Replacements in a nanobody modelled against a Streptomycetaceae cupin

The target was a cupin from Streptomycetaceae, possibly a single domain of the protein. Its site combined strands and loops bearing both charged and hydrophobic side chains. All structures and outcomes below came from computational prediction, and none was measured.

Target sequence: MHVKTATGDELIRKNGCDIRQLYPWDGVVTPPWNSTLCSIRPTESSTPHGHDTDETFIFVSGRGRARVADEERDVVPGDVIYIPHGTDHIVTNVSADEPLTFVSIYWLQPAQ

Starting nanobody sequence: EVQLVESGGRLVRTGGSLRLSCAASGLTSSTYQMSWFRQAPGKEREVVADIEYPYGIPWHADFVKGRFTISRDNAKNTVYLQMNSLKPEDTAVYYCARGTNTASGYRAHWGQGTQVTVSS

Computed backbone of the complex, before any changes:
């Protein structure tokens, strides 16, 4: 069993998010994708951006609103969204007092 | 032991271009990313760009997007920051940083910095 506990991570402040790095995980595995645990502070938004990577968000706690290109909806824990490469997106924490937390998984298209 | 040596910072005119280099000796499999940060006088250090390992996934902060480009040369263990359309607000000390992600957690390691000054 390989375990990485939540304690001891230096958080990365990037894209309007507090980010905990999950993968790649040295000494354990380098999968063909990267992954982070992202947290958006109350009332804040991620910065608008698009990537060369495909990306999926898996929502864990809190509540928010996601815009992907020109589509927008509420997001709650358990929701999964897919963001195609080159697509602008913004995630907003609509709570006044709780973080919005989601897992991001992103990868480069192998045939592109 | 990993060492980071930045170079290329100098005085340049508004609208000019500059390329910074970060030579990294001894990069390991624990290296998650290489980054450029900057710190202007009286301001907090802020991330400018990074490039993720192993696949070379680049990222740029919005305030430099379209003007700055991060790249790497894996054969030389060197990361570059191409800076175009420079503005006086880009004046800062630029730092190279190595991020590692191990069972002990994520850690950042810093170079000494290189001064970039943009004059009118």
């Amino acid at each position: 069993m390989h375990v990485k506990t939540a304690t001891g991570d230096e958080l990365i402040r990037k894209n309007g998010c507090d980010i905990r790095q999950l993968y790649p995980w040295d000494g354990v595995v380098t999968p063909p994708w990267n992954s982070t645990l992202c947290s958006i502070r109350p009332t804040e938004s991620s910065t608008p951006h698009g990537h060369d990577t495909d990306e999926t968000f898996i929502f864990v706690s809190g509540r928010g609103r996601a815009r992907v290109a020109d589509e927008e909806r509420d997001v709650v824990p358990g929701d999964v969204i897919y963001i195609p490469h080159g697509t602008d997106h913004i995630v907003t924490n609509v709570s006044a007092d709780e973080p919005l937390t989601f897992v991001s998984i992103y990868w480069l298209q192998p045939a592109q | 032991e990993v060492q980071l040596v930045e170079s290329g910072g100098r005085l340049v005119r508004t609208g000019g271009s500059l390329r910074l280099s970060c030579a990294a000796s001894g990069l390991t499999s624990s290296t998650y990313q290489m980054s450029w940060f900057r710190q202007a006088p009286g301001k907090e250090r802020e991330v400018v760009a990074d490039i993720e390992y192993p696949y070379g996934i680049p990222w740029h902060a919005d305030f430099v997007k379209g003007r700055f480009t991060i790249s790497r040369d894996n054969a030389k263990n060197t990361v570059y920051l191409q800076m175009n359309s420079l503005k006086p607000e880009d004046t800062a000390v630029y730092y190279c940083a190595r991020g590692t992600n191990t069972a002990s957690g994520y850690r950042a390691h810093w170079g000494q910095g290189t001064q970039v000054t943009v004059s009118s």

Residues were numbered sequentially along each chain, without an antibody scheme. Initially, the binder's CDR1 lay against target Q21, P24 and D26, its CDR2 paired acidic side chains with target K14, and its CDR3 ran along target G8 to I12 and Q21 to D26. Each variant was built on and compared with the running best, at first the starting design.

Binder Y106P seemed to leave predicted affinity far lower. This CDR3 tyrosine had rested against target E10, I12 and Q21 while its backbone hydrogen-bonded to D9 and E10. The variant could not be placed reliably, but proline lacks both an aromatic ring and a backbone NH, so it probably undermined both kinds of contact.

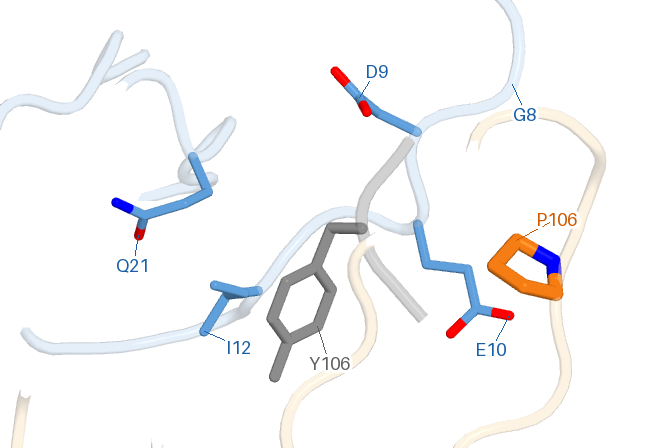
Binder Y106P laid onto the earlier pose near target D9, E10, I12 and Q21, with the old side chain gray, the new one orange and target residues blue. In every panel, a dashed line is a polar contact in that particular model; the discussion ignores those that don't recur across predictions.

For Y55F in CDR2, the predicted binding verdict was steady. Removing the hydroxyl cost a hydrogen bond to the backbone of target P31, but the ring stayed against P32 and also met target W107 and L108. The added packing may have offset the lost bond. The replacement was not retained.

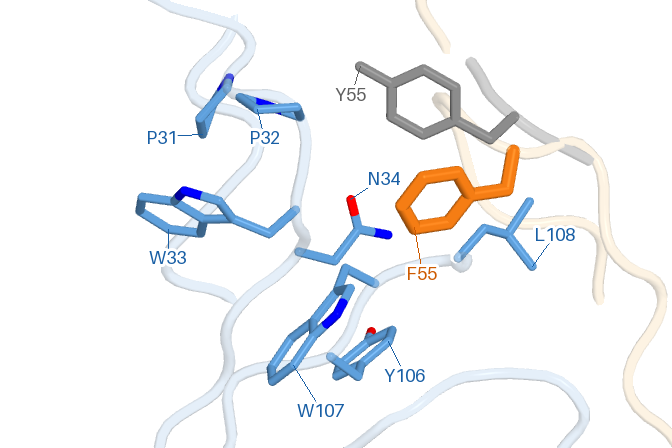
Binder Y55F with target P31, P32, W107 and L108.

The T102Q/R107Y pair in CDR3 compromised predicted affinity. Binder T102 had only grazed target K4, W25 and D26, whereas R107 had hydrogen-bonded to the backbone of target G8 and lain against E10. Losing a positive charge beside that glutamate was a plausible cost, but the variant's placement was uncertain and neither replacement was tested alone.

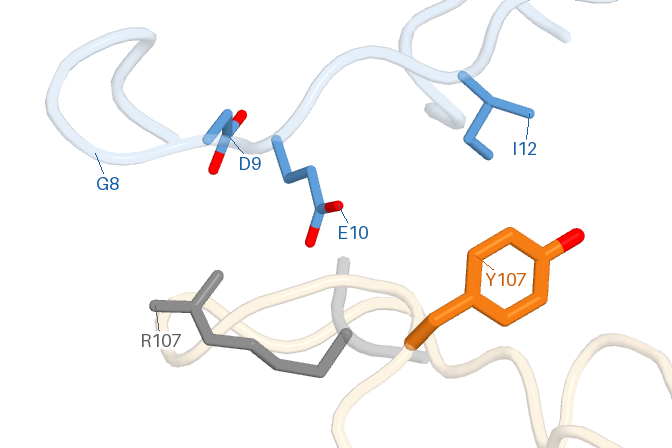
Binder R107Y with target G8, D9, E10 and I12.

I57K in CDR2 was computed to be unfavorable for binding. The isoleucine had nestled against target Y106 and L108. No dependable pose emerged for the variant, although a charged lysine would presumably suit this hydrophobic patch poorly.

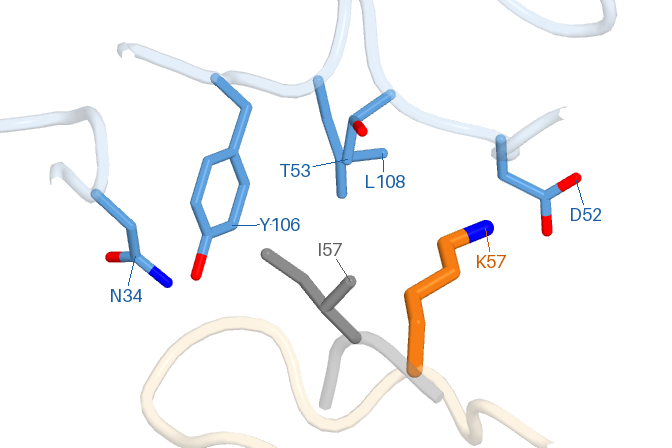
Binder I57K with target N34, T53, Y106 and L108.

Taken together, Q33T/Y55R/Y106F appeared to favor predicted binding strongly and became the running best. In CDR1, T33 gave up a marginal contact with target I12. Binder R55 preserved the contacts with target P31 and P32 and added a hydrogen bond to N34, while binder F106 still met target D9, I12 and Q21 but left E10 in this model. Elsewhere, binder T31 gained contacts with target P24 and D26, as binder Y32 left P24 and R107 left target G8 and E10. This mixed exchange did not single out a cause for the large gain.

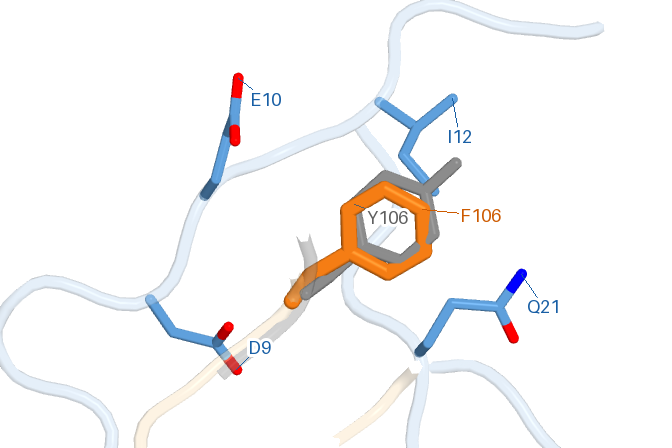
Binder Y106F with target D9, E10, I12 and Q21.

P58I/T102N seemed to leave predicted affinity higher, and both replacements were carried forward. Binder position 58 in CDR2 had no persistent target contact before or after. In CDR3, where threonine had made only glancing contact, N102 lay against target D26 and hydrogen-bonded through its backbone to W25. Binder framework residues also joined in: F37 met target I12, E46 met target R13, and E44 formed a salt bridge with target R41. The broader interface may have explained the gain, though neither replacement could be credited alone.

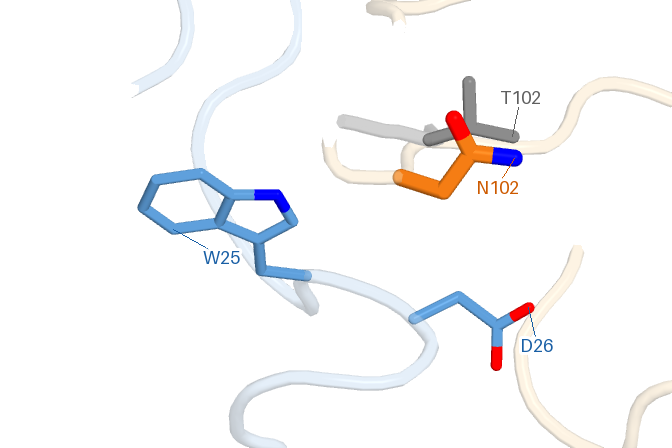
Binder T102N with target W25 and D26.

With R55W/R107I, predicted binding worsened. Binder W55 kept the hydrogen bond to the target P31 backbone and spread over T30 to P32. Binder R107 had again been touching target G8 and E10 in the running best, but I107 held neither, and the framework contacts with target I12, R13 and R41 disappeared. These losses may have outweighed the tryptophan's extra packing.

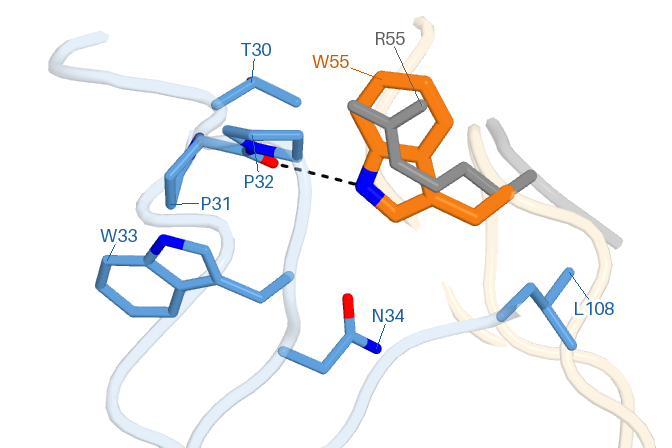
Binder R55W with target T30, P31, P32 and N34.

S29V/G56S was predicted to be highly unfavorable for binding. Valine, lacking a hydroxyl, lost the hydrogen bond from CDR1 S29 to target D26, while binder position 56 in CDR2 made no lasting contact as either residue. The pose shifted, bringing binder Y53 onto target P24 and D26 and separating binder T31, F37 and E44 from target P24, I12 and R41, respectively. Either the missing bond or the loss of glycine's backbone freedom could have been responsible.

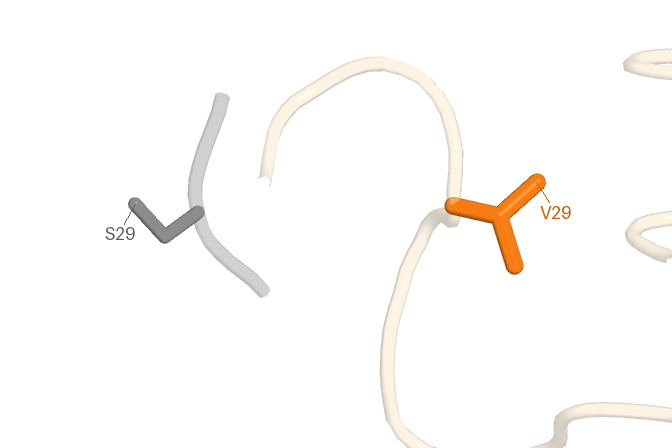
Binder S29V, with the old binder laid onto the new pose and no target residue close enough to be drawn.

As a set, T33Y/E52T/N101F appeared to disfavor predicted binding severely. Binder T33 had only brushed target Q21, but E52 had formed a salt bridge with target K14 and hydrogen bonds with target N34 and Y106. Binder N101 had hydrogen-bonded to target K4 and the backbone of L22, P24 and D26. Disruption of these polar networks was a likely cause, though no reliable pose was available to confirm it.

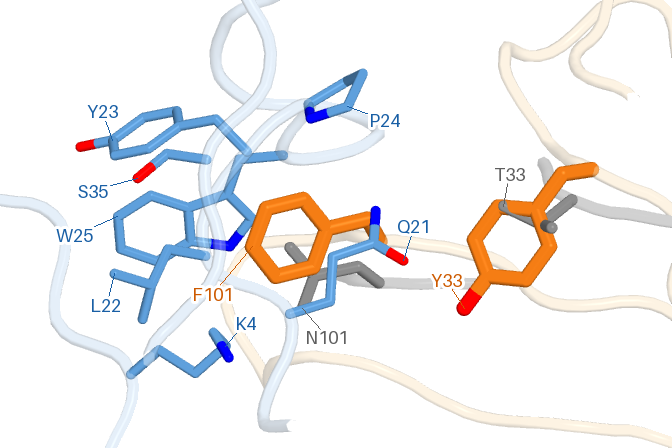
Binder N101F and T33Y laid onto the earlier pose near target K4, Q21, L22 and P24.

E52D alone seemed to leave predicted affinity lower. Aspartate kept the hydrogen bond to target N34 but lost target K14 and Y106, and neighboring binder P54, R55 and I57 lost some packing, although R55 gained a bond to N34. Since the charge was unchanged, this CDR2 position probably needed glutamate's extra reach.

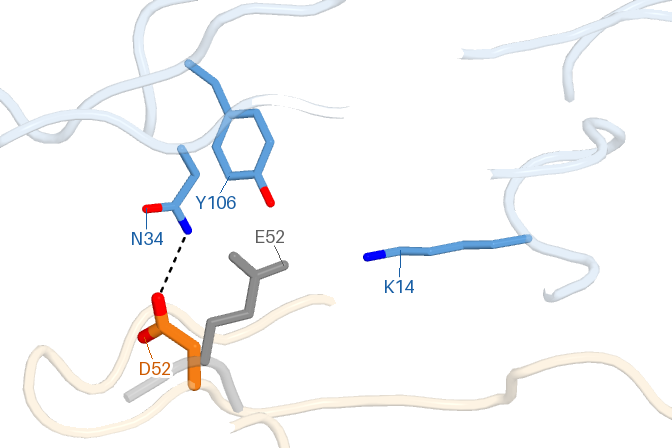
Binder E52D with target K14, N34 and Y106.

For G99L in CDR3, predicted binding improved, giving a new running best. Glycine had made no stable contact, and leucine only skimmed target I12. Binder F106 traded packing against target E10 for R20, and binder E44 took over from E46 against target R13. The slight direct contact hardly explained the gain; leucine may instead have filled space or steadied the loop.

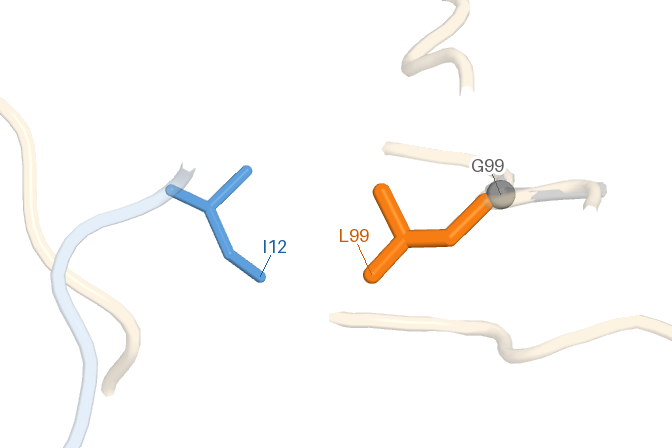
Binder G99L with target I12.

The F106K/R107H pair greatly compromised predicted affinity. Binder K106 retained none of the phenylalanine's contacts with target D9, E10, I12, R20 and Q21. Binder H107 still touched target E10 but lacked the arginine's salt bridge to it and the hydrogen bond to G8, and binder A108 lost its backbone bond to E10. Despite new contacts from binder T31, this stretch of CDR3 had largely disengaged, plausibly for want of the ring, although the replacements were not separated.

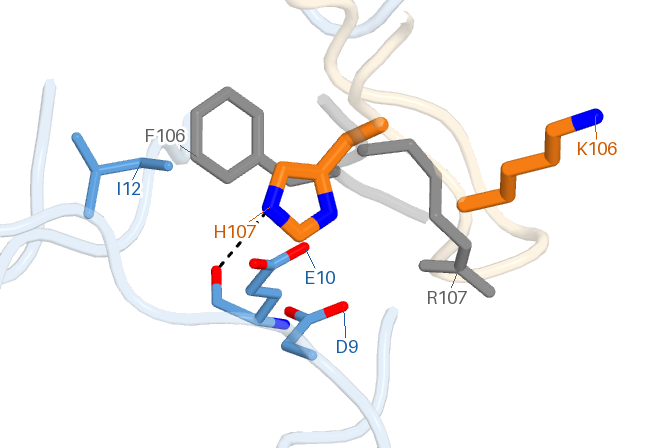
Binder F106K/R107H near target D9, E10 and I12, with the old binder laid onto the new pose.

R107K had essentially no effect on predicted binding and was not adopted. Lysine maintained the hydrogen bond to the target G8 backbone and the packing against E10, though not the salt bridge. A long, positively charged side chain therefore seemed sufficient beside this acidic loop.

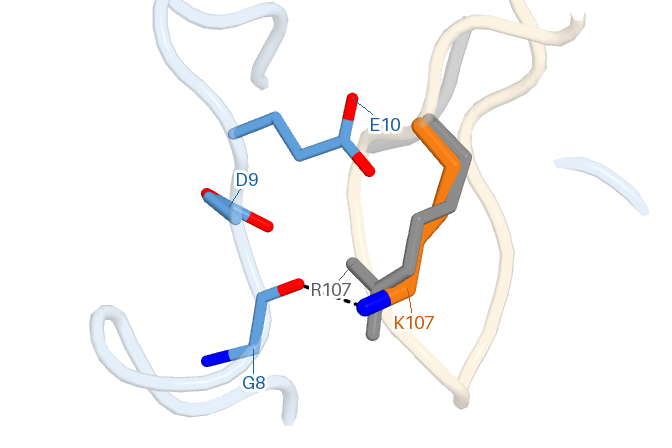
Binder R107K with target G8, D9 and E10.

In combination, T31S/F106Y/A108V appeared neutral for predicted binding, and the running best stood. Binder S31 stayed against target P24 but lost D26, which gained a hydrogen bond from binder S30. Binder Y106 reproduced the phenylalanine's contacts, and V108 kept the backbone bond to target E10. Either aromatic ring apparently fitted, which cautioned against crediting the earlier large gain to Y106F alone.

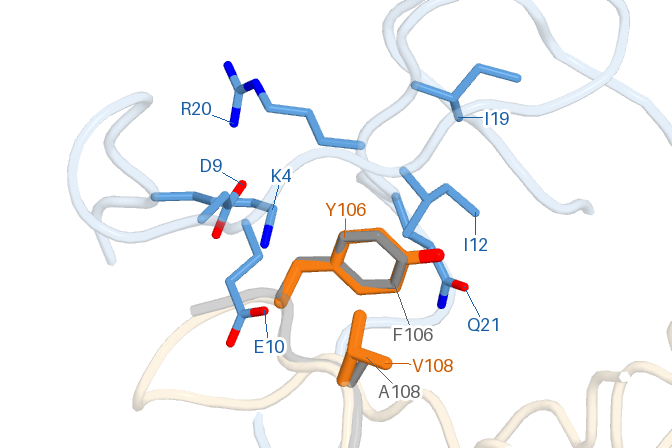
Binder F106Y and A108V with target D9, E10, I12, R20 and Q21.

T31K/W59E/N101I seemed to leave predicted affinity lower. Binder K31 gained hydrogen bonds to target T30 and the backbone of W25 and V28. In CDR2, E59 exchanged the tryptophan's packing against target K14, N15 and H51 for a salt bridge to K14 and a hydrogen bond to N15, while binder E52 lost target K14 and Y106. Binder I101 kept its backbone bond to target D26 but replaced the asparagine's side-chain hydrogen bonds with packing. Competition for K14 and the loss of those bonds were both possible causes.

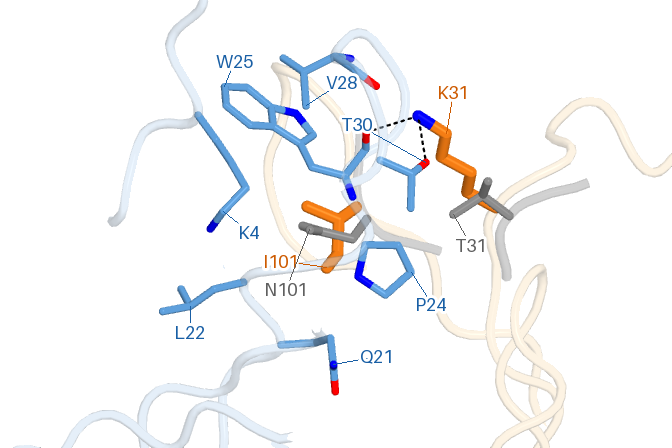
Binder N101I and T31K with target K4, Q21, L22, P24, W25, V28 and T30.

With F106L, predicted binding worsened sharply. Binder L106 kept the backbone bond to target D9 and contact with I12, but lost E10, R20 and Q21. Binder F37 and E44 also left their partners, while T31 and T100 gained contacts around target D26. Hydrophobicity alone thus seemed insufficient, with a broad ring apparently needed to span this surface.

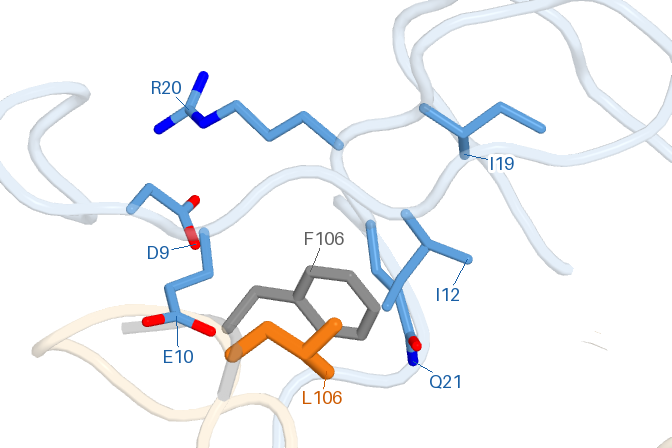
Binder F106L with target D9, E10, I12, R20 and Q21.

The best design overall carried Q33T/Y55R/P58I/G99L/T102N/Y106F. It was predicted to bind far better than the starting nanobody, and its interface was modelled with confidence.

Final nanobody sequence: EVQLVESGGRLVRTGGSLRLSCAASGLTSSTYTMSWFRQAPGKEREVVADIEYPRGIIWHADFVKGRFTISRDNAKNTVYLQMNSLKPEDTAVYYCARLTNNASGFRAHWGQGTQVTVSS

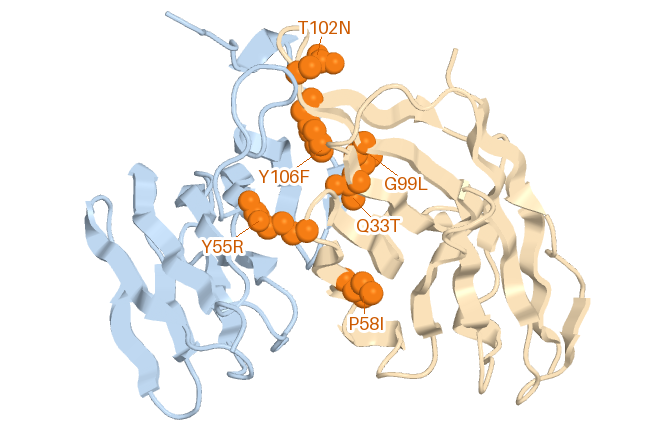
The final complex, with the target pale blue, the binder pale orange and side chains that differ from the start as orange spheres.

Overall, the predictions favored a CDR3 with phenylalanine or tyrosine at binder position 106 across target I12 and Q21, arginine or lysine at 107 beside target E10, and leucine over glycine at 99. In CDR2, they favored glutamate at 52 to reach target K14 and a hydrophobic side chain at 57 against target Y106 and L108, while position 55 was more tolerant. Combined replacements gave less direct support for keeping binder S29, G56, W59 and the hydrogen-bonding N101, and for including T33, R55, I58 and N102. The choices most clearly disfavored in the predictions were a nonaromatic residue at binder position 106, a shorter acid at 52 and a charged lysine at 57.